Substitutions in a nanobody against a PadR-like transcriptional regulator

The target, a transcriptional regulator of the PadR-like family: MSTQLKKGVLEMVVLNKIAQRDTYGYDIYQEISSNMAISESTIYPILRKLTKEGLCETYLRESSEGPPRKYFKITRQGKRRIEVLRVDWTKFQRVVNLMIRSDRYE

The starting nanobody (VHH), numbered sequentially: QVQLVESGGGLVQPGGSLRLSCAASGFTFSEYTMTWVRQAPGKGPEWIAVITDSDITQRTDSTKGRFTISRDNAKNTLYLQMTSLKPEDTALYYCAKLTQSRGTIEYRGPGTQVTVSS

Predicted structure:
Amino acid sequence: MSTQLKKGVLEMVVLNKIAQRDTYGYDIYQEISSNMAISESTIYPILRKLTKEGLCETYLRESSEGPPRKYFKITRQGKRRIEVLRVDWTKFQRVVNLMIRSDRYE
Amino acid sequence: QVQLVESGGGLVQPGGSLRLSCAASGFTFSEYTMTWVRQAPGKGPEWIAVITDSDITQRTDSTKGRFTISRDNAKNTLYLQMTSLKPEDTALYYCAKLTQSRGTIEYRGPGTQVTVSS
Repeated sequence: MSTQLKKGVLEMVVLNKIAQRDTYGYDIYQEISSNMAISESTIYPILRKLTKEGLCETYLRESSEGPPRKYFKITRQGKRRIEVLRVDWTKFQRVVNLMIRSDRYE
Repeated sequence: QVQLVESGGGLVQPGGSLRLSCAASGFTFSEYTMTWVRQAPGKGPEWIAVITDSDITQRTDSTKGRFTISRDNAKNTLYLQMTSLKPEDTALYYCAKLTQSRGTIEYRGPGTQVTVSS
């Protein structure tokens, strides 16, 4: 998957994880990296962009050791965005799959 | 490359105040969560306060609200305002840059000594 194509999909996946539950940035990285090859440094710019766009917000949560951890929480705007993104992805995926199909000749 | 240089420590009497500064360079200061940590002789490091890139702060309960963290992103400087100082506050105070994802200390400065004694 090209870097450009993967990046847009990753933004949707990250926002969806935050919509499921408040999340710690490293946990998001671990969940995604268990399913695809990505680097830890790829995730944080996405989190910053989503926060800057108002799709999530941050807060500090106590940790048993060391400084409090930064957690991400979905906003109402983020919830609306992820619903639109899921619909758009379904349409896009279906169209692409039809266009690249090559299993039949007549 | 990354540099953190603390200043403002010194000898102060109990009940006094100090303002510590941390000059940062070699990274985009405004994008990182920063923390102050202290280490007293014979003890492990203790985090004191944290401030995020969105200026959200939290401080350790052990200082009973006497210490306040702040930042000035235009000057690439982190601050710790300390008031009502006690002998138990005597320690080496250093600032630290946290990693973006894990929030663990990535880099620390050499620290500035604070000694509270009559």

Nothing was measured; all structures and effects on binding are computed predictions.

Glutamine 58 to methionine, in the binder's CDR2, yielded a tighter predicted binder than the starting design. The glutamine had rested against target Pro68, whereas the methionine also reached Leu60 and Glu62. Its flexible, nonpolar side chain probably suited the leucine and proline surface better than an amide did. This variant became the template.

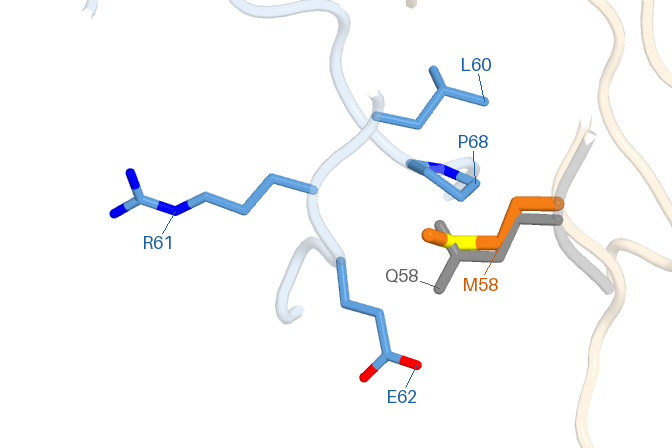
Binder glutamine 58 to methionine, with the old side chain in gray, the new one in orange, and target Leu60, Arg61, Glu62 and Pro68 in blue. These views use one predicted model apiece and draw its polar contacts as dashes; some don't hold up in repeat predictions, and the text doesn't count them.

Next, glutamate 31 to asparagine was examined in CDR1. Predicted binding was essentially unaffected. Asn31 still lay against target Arg48 but gave up the salt bridge to it, and binder Ile56 lost contact with target Thr58. The bridge apparently contributed little, as is common for ion pairs that compete with water. The template was kept.

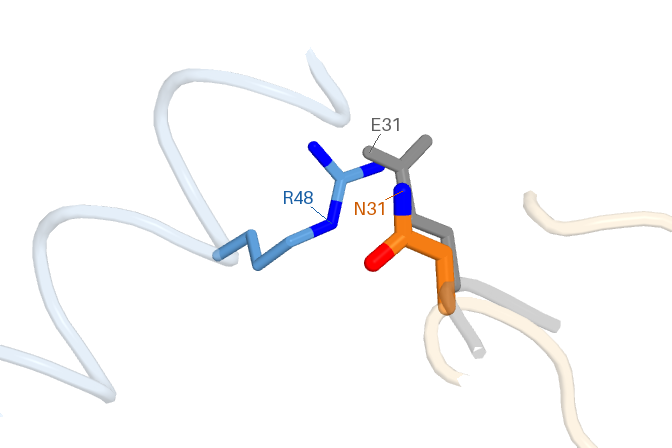
Binder glutamate 31 to asparagine, beside target Arg48.

As a result of valine 50 to methionine and methionine 58 to tyrosine in CDR2, together with serine 101 to tyrosine in CDR3, predicted affinity fell sharply. In the template, Val50 and Met58 both touched target Pro68, while Ser101 hydrogen-bonded to target Glu40 and, backbone to backbone, to Tyr26. The variant could not be placed reliably on the target and was dropped. The larger side chains may have crowded the interface, but none can be blamed individually.

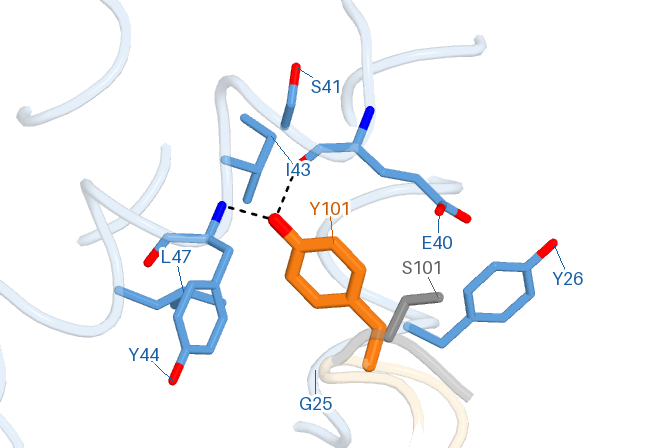
Binder serine 101 to tyrosine, with target residues including Tyr26, Glu40 and Tyr44.

The variant combining threonine 33 to leucine in CDR1, valine 50 to tyrosine and serine 101 to phenylalanine was expected to bind far less avidly than the template. Thr33 had only grazed target Lys70, and with no dependable model of the new complex, the replacements' contacts were unknown. Like the previous variant, this one enlarged both positions 50 and 101, so their effects remained entangled. It too was set aside.

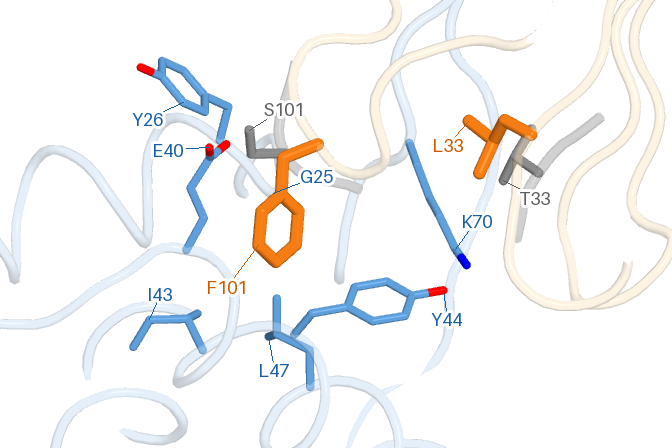
Binder serine 101 to phenylalanine and threonine 33 to leucine, with target residues including Tyr26, Glu40, Tyr44 and Lys70.

With leucine 98 to phenylalanine in CDR3, the binder's modelled hold on the target loosened. Either side chain sat against target Pro67, so the ring found no new partner, and binder Ile56 lost its contact with target Thr58. The branched aliphatic shape may simply have fitted better, and Leu98 stayed.

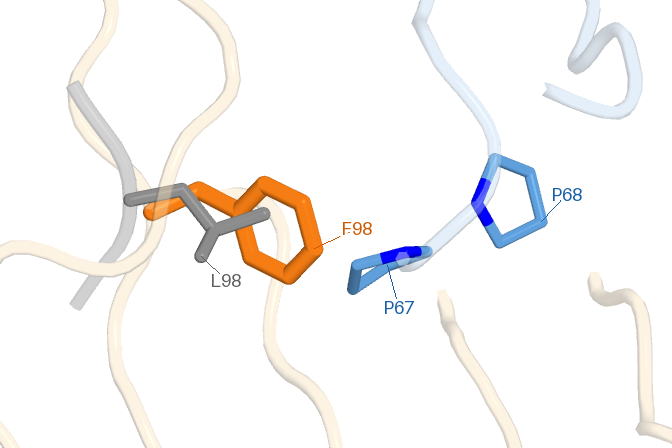
Binder leucine 98 to phenylalanine, beside target Pro67 and Pro68.

Threonine 33 to aspartate, serine 54 to leucine in CDR2 and methionine 58 to glutamate, applied together, yielded a looser predicted binder. Asp33 gained a salt bridge to target Lys70, and Leu54 met target Thr51, where the serine had only brushed Thr58. However, Glu58 kept target Leu60 and Pro68 while losing Glu62, and binder Glu31 lost its bridge to target Arg48. A carboxylate on a nonpolar patch near another glutamate was a plausible cost, though it was not tested alone. None of these substitutions was retained.

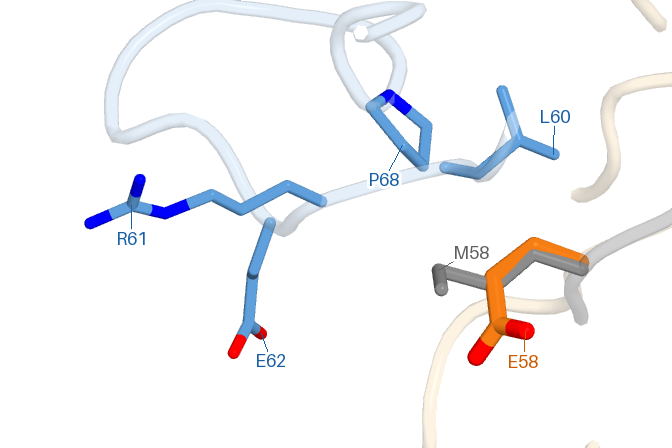
Binder methionine 58 to glutamate, with target Leu60, Arg61, Glu62 and Pro68.

Valine 50 to lysine was then examined on its own. Predicted binding was greatly diminished. The valine had lain against target Pro68, and the lysine variant gave no trustworthy bound arrangement. A long, charged side chain was probably hard to bury there. Every variant that enlarged Val50 had fared very poorly, suggesting a tight space, and the valine was kept.

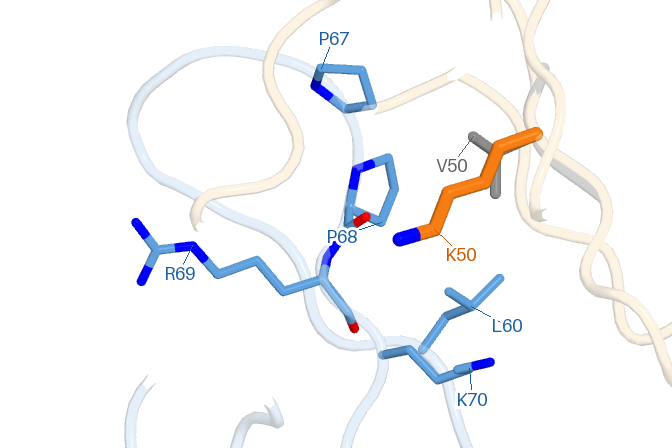
Binder valine 50 to lysine, laid onto the template's pose, with target residues including Leu60, Pro68 and Lys70.

After threonine 35 to serine in CDR1, computed affinity held about level. Neither residue made a persistent contact with the target, which probably explains why removing a methyl group mattered so little. The template did not change.

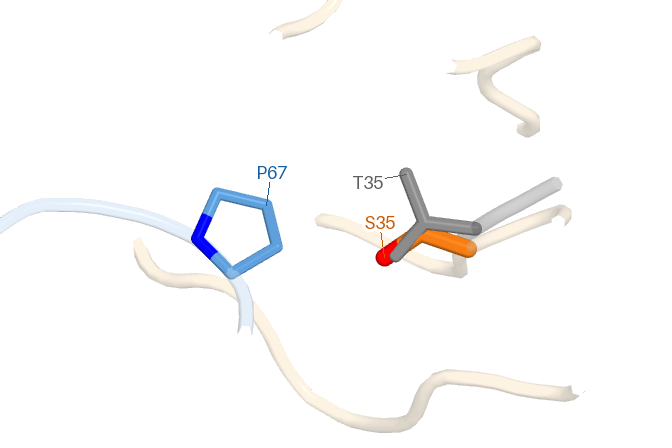
Binder threonine 35 to serine, shown with target Pro67.

The threonine 33 to asparagine variant was predicted to bind less avidly than the template. Both side chains only skimmed target Lys70, and binder Val50 even gained a contact with target Pro67, so the contacts did not explain the loss. Thr33 remained.

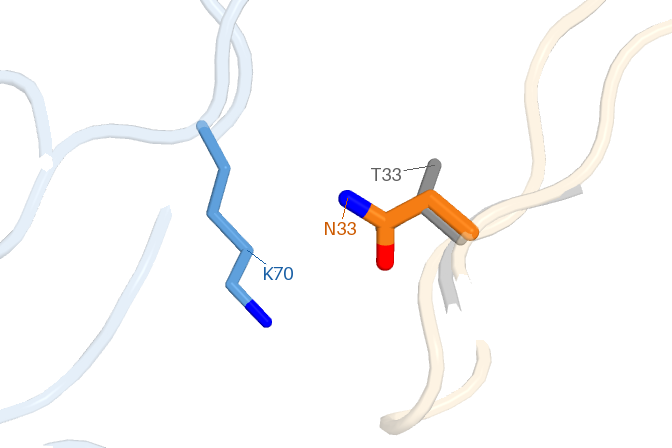
Binder threonine 33 to asparagine, beside target Lys70.

With methionine 58 to glycine, the predicted hold on the target loosened. The methionine had covered target Leu60, Glu62 and Pro68, while the glycine scarcely reached Leu60. Binder Asp61 was no longer close to the like charge of target Glu62, but any relief apparently failed to repay the lost packing. Met58 was kept.

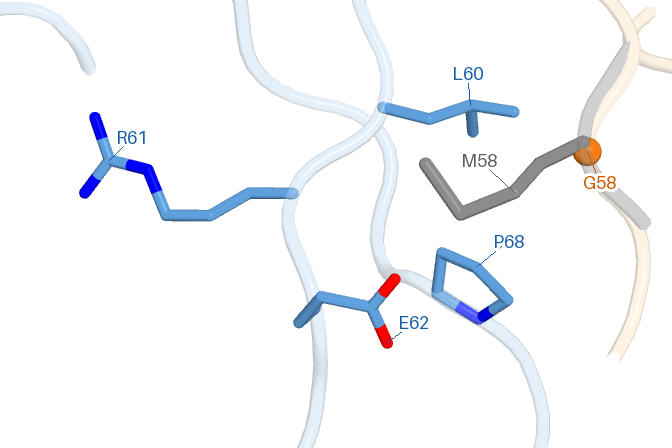
Binder methionine 58 to glycine, with target Leu60, Arg61, Glu62 and Pro68.

Aspartate 53 to proline, in CDR2, yielded a far looser predicted binder. The aspartate had formed a salt bridge with target Lys70, and no convincing complex emerged for the variant. Proline removes the charge and also restricts the backbone, so either effect could have been responsible. The substitution was discarded.

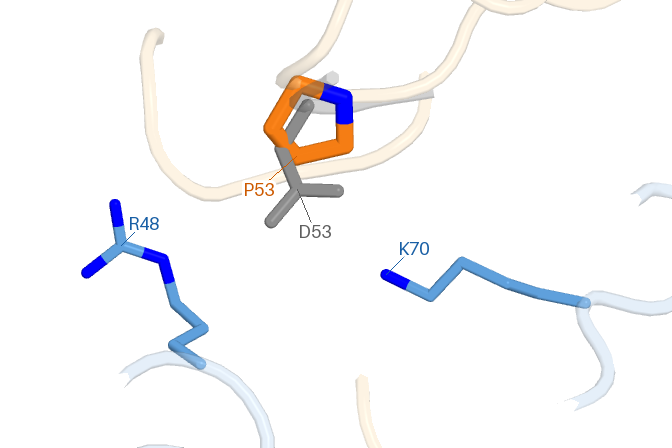
Binder aspartate 53 to proline, laid onto the template's pose, with target Arg48 and Lys70.

Serine 101 to methionine was examined next. Predicted binding was enhanced. The serine's hydrogen bonds to target Tyr26 and Glu40 disappeared, but the methionine still lay against both residues and extended to Tyr29, Ile43, Tyr44 and Leu47. Filling this largely hydrophobic pocket between helices seemingly outweighed those bonds, as well as the lost contacts of binder Trp47 with target Gly66 and binder Ile56 with target Thr58. This variant became the template.

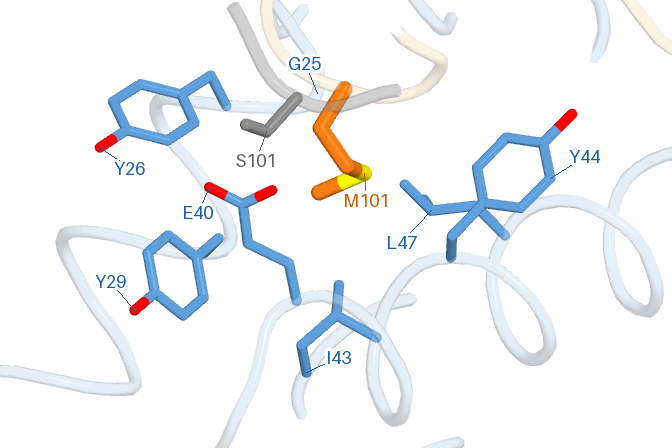
Binder serine 101 to methionine, with target residues including Tyr26, Tyr29, Ile43, Tyr44 and Leu47.

As a result of glycine 103 to tryptophan in CDR3, modelled affinity dropped steeply. The glycine had made only glancing contact with target Pro67, whereas the tryptophan pressed against Leu60, Pro68 and Lys70, and binder Trp47 regained target Gly66. Meanwhile, binder Leu98 lost target Pro67, Met101 lost target Leu47, and Arg102 lost its hydrogen bond to target Tyr26. The indole probably made room for itself by displacing the rest of CDR3, and it was not carried forward.

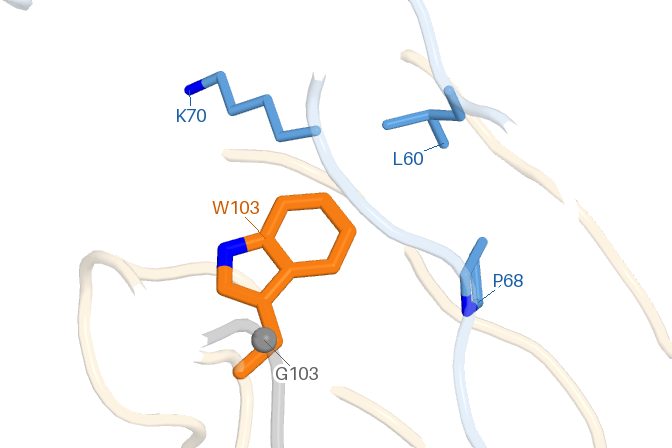
Binder glycine 103 to tryptophan, with target Leu60, Pro68 and Lys70.

The threonine 33 to asparagine variant, now made on the Met101 template, was expected to bind less avidly than that template. Contact with target Lys70 stayed marginal, and binder Trp47 recovered target Gly66. Again the contacts offered no explanation, although the repeated loss suggested that threonine might help shape the binder itself. The template stood.

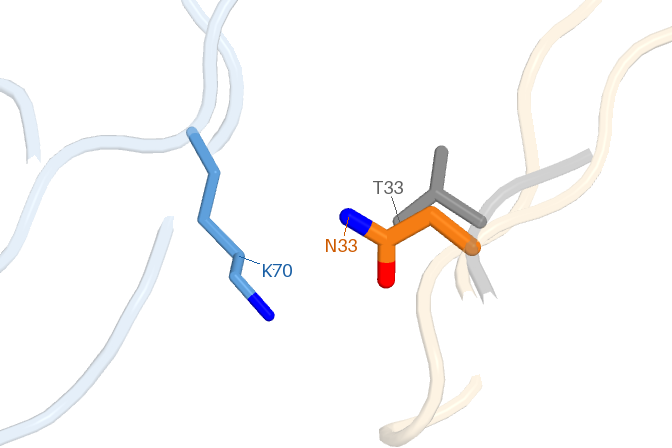
Binder threonine 33 to asparagine, shown with target Lys70.

With serine 54 to aspartate and isoleucine 56 to valine in CDR2, plus methionine 101 to leucine, the predicted hold on the target tightened. Where the serine had hardly reached target Thr58, Asp54 hydrogen-bonded to it and formed a salt bridge with target Lys70. Val56 kept the isoleucine's contact with target Leu60. Leu101 stayed in the pocket, losing target Leu47 but adding Gly25 and restoring the backbone hydrogen bond with Tyr26. Binder Asp53 also gained contact with target Tyr44 and a salt bridge to Arg48. Both charge pairing and pocket fit may have helped, but their shares could not be separated. All three substitutions entered the template.

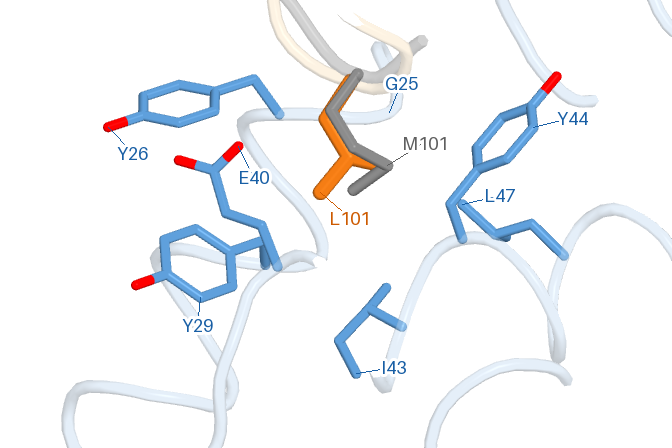
Binder methionine 101 to leucine, with target Gly25, Tyr26, Tyr29, Glu40, Ile43, Tyr44 and Leu47.

Leucine 98 to tryptophan, applied to this template, yielded a looser predicted binder. The tryptophan kept target Pro67 and added Pro68, and binder Asp54 settled against target Thr58, but binder Asp53 lost target Tyr44. Like phenylalanine before it, the bulky ring may have disturbed the seating of CDR2. Leu98 was retained.

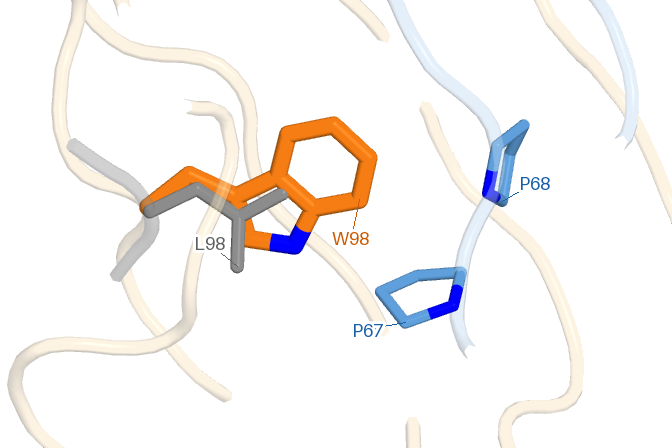
Binder leucine 98 to tryptophan, beside target Pro67 and Pro68.

The best design of the series carried serine 54 to aspartate, isoleucine 56 to valine, glutamine 58 to methionine and serine 101 to leucine. It was predicted to bind far better than the start, with a confidently modelled interface.

Its sequence: QVQLVESGGGLVQPGGSLRLSCAASGFTFSEYTMTWVRQAPGKGPEWIAVITDDDVTMRTDSTKGRFTISRDNAKNTLYLQMTSLKPEDTALYYCAKLTQLRGTIEYRGPGTQVTVSS

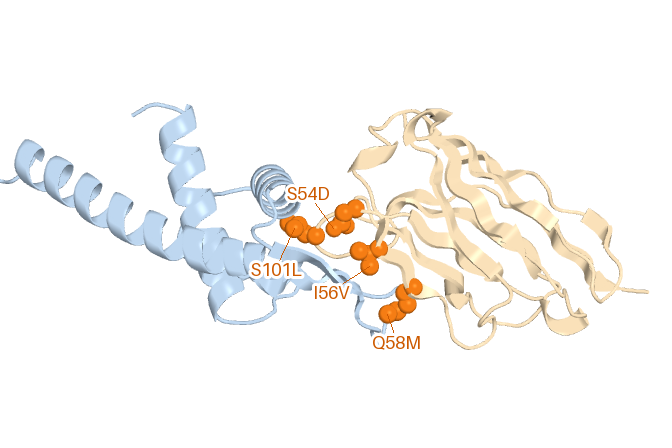
The whole final complex, with the target in pale blue, the binder in pale orange and the side chains that differ from the start as orange spheres.

Taken together, the predictions favored a medium-sized, nonpolar side chain, leucine or methionine, at binder position 101, in the pocket lined by target Tyr26, Tyr29, Ile43 and Tyr44. Over target Leu60, Pro67 and Pro68, they favored nonpolar binder residues of matching size: methionine at 58, valine at 50, valine or isoleucine at 56 and leucine at 98. Opposite target Arg48 and Lys70, they favored aspartates at binder positions 53 and 54, although Asp54 was seen only alongside other substitutions. Binder Trp47, Thr52, Gln100 and Arg102 completed the interface but were never varied, and the charge at 31 appeared dispensable.

The predictions argued against aromatic bulk at binder positions 98 and 103, lysine at 50, proline at 53, glycine at 58 and asparagine at 33. Other large residues at 50, tyrosine or glutamate at 58 and aromatics at 101 appeared only in unfavorable combinations, so the case against each is less certain. Added bulk seemed to help where the target had room for it, and to hurt where it unsettled contacts already in place.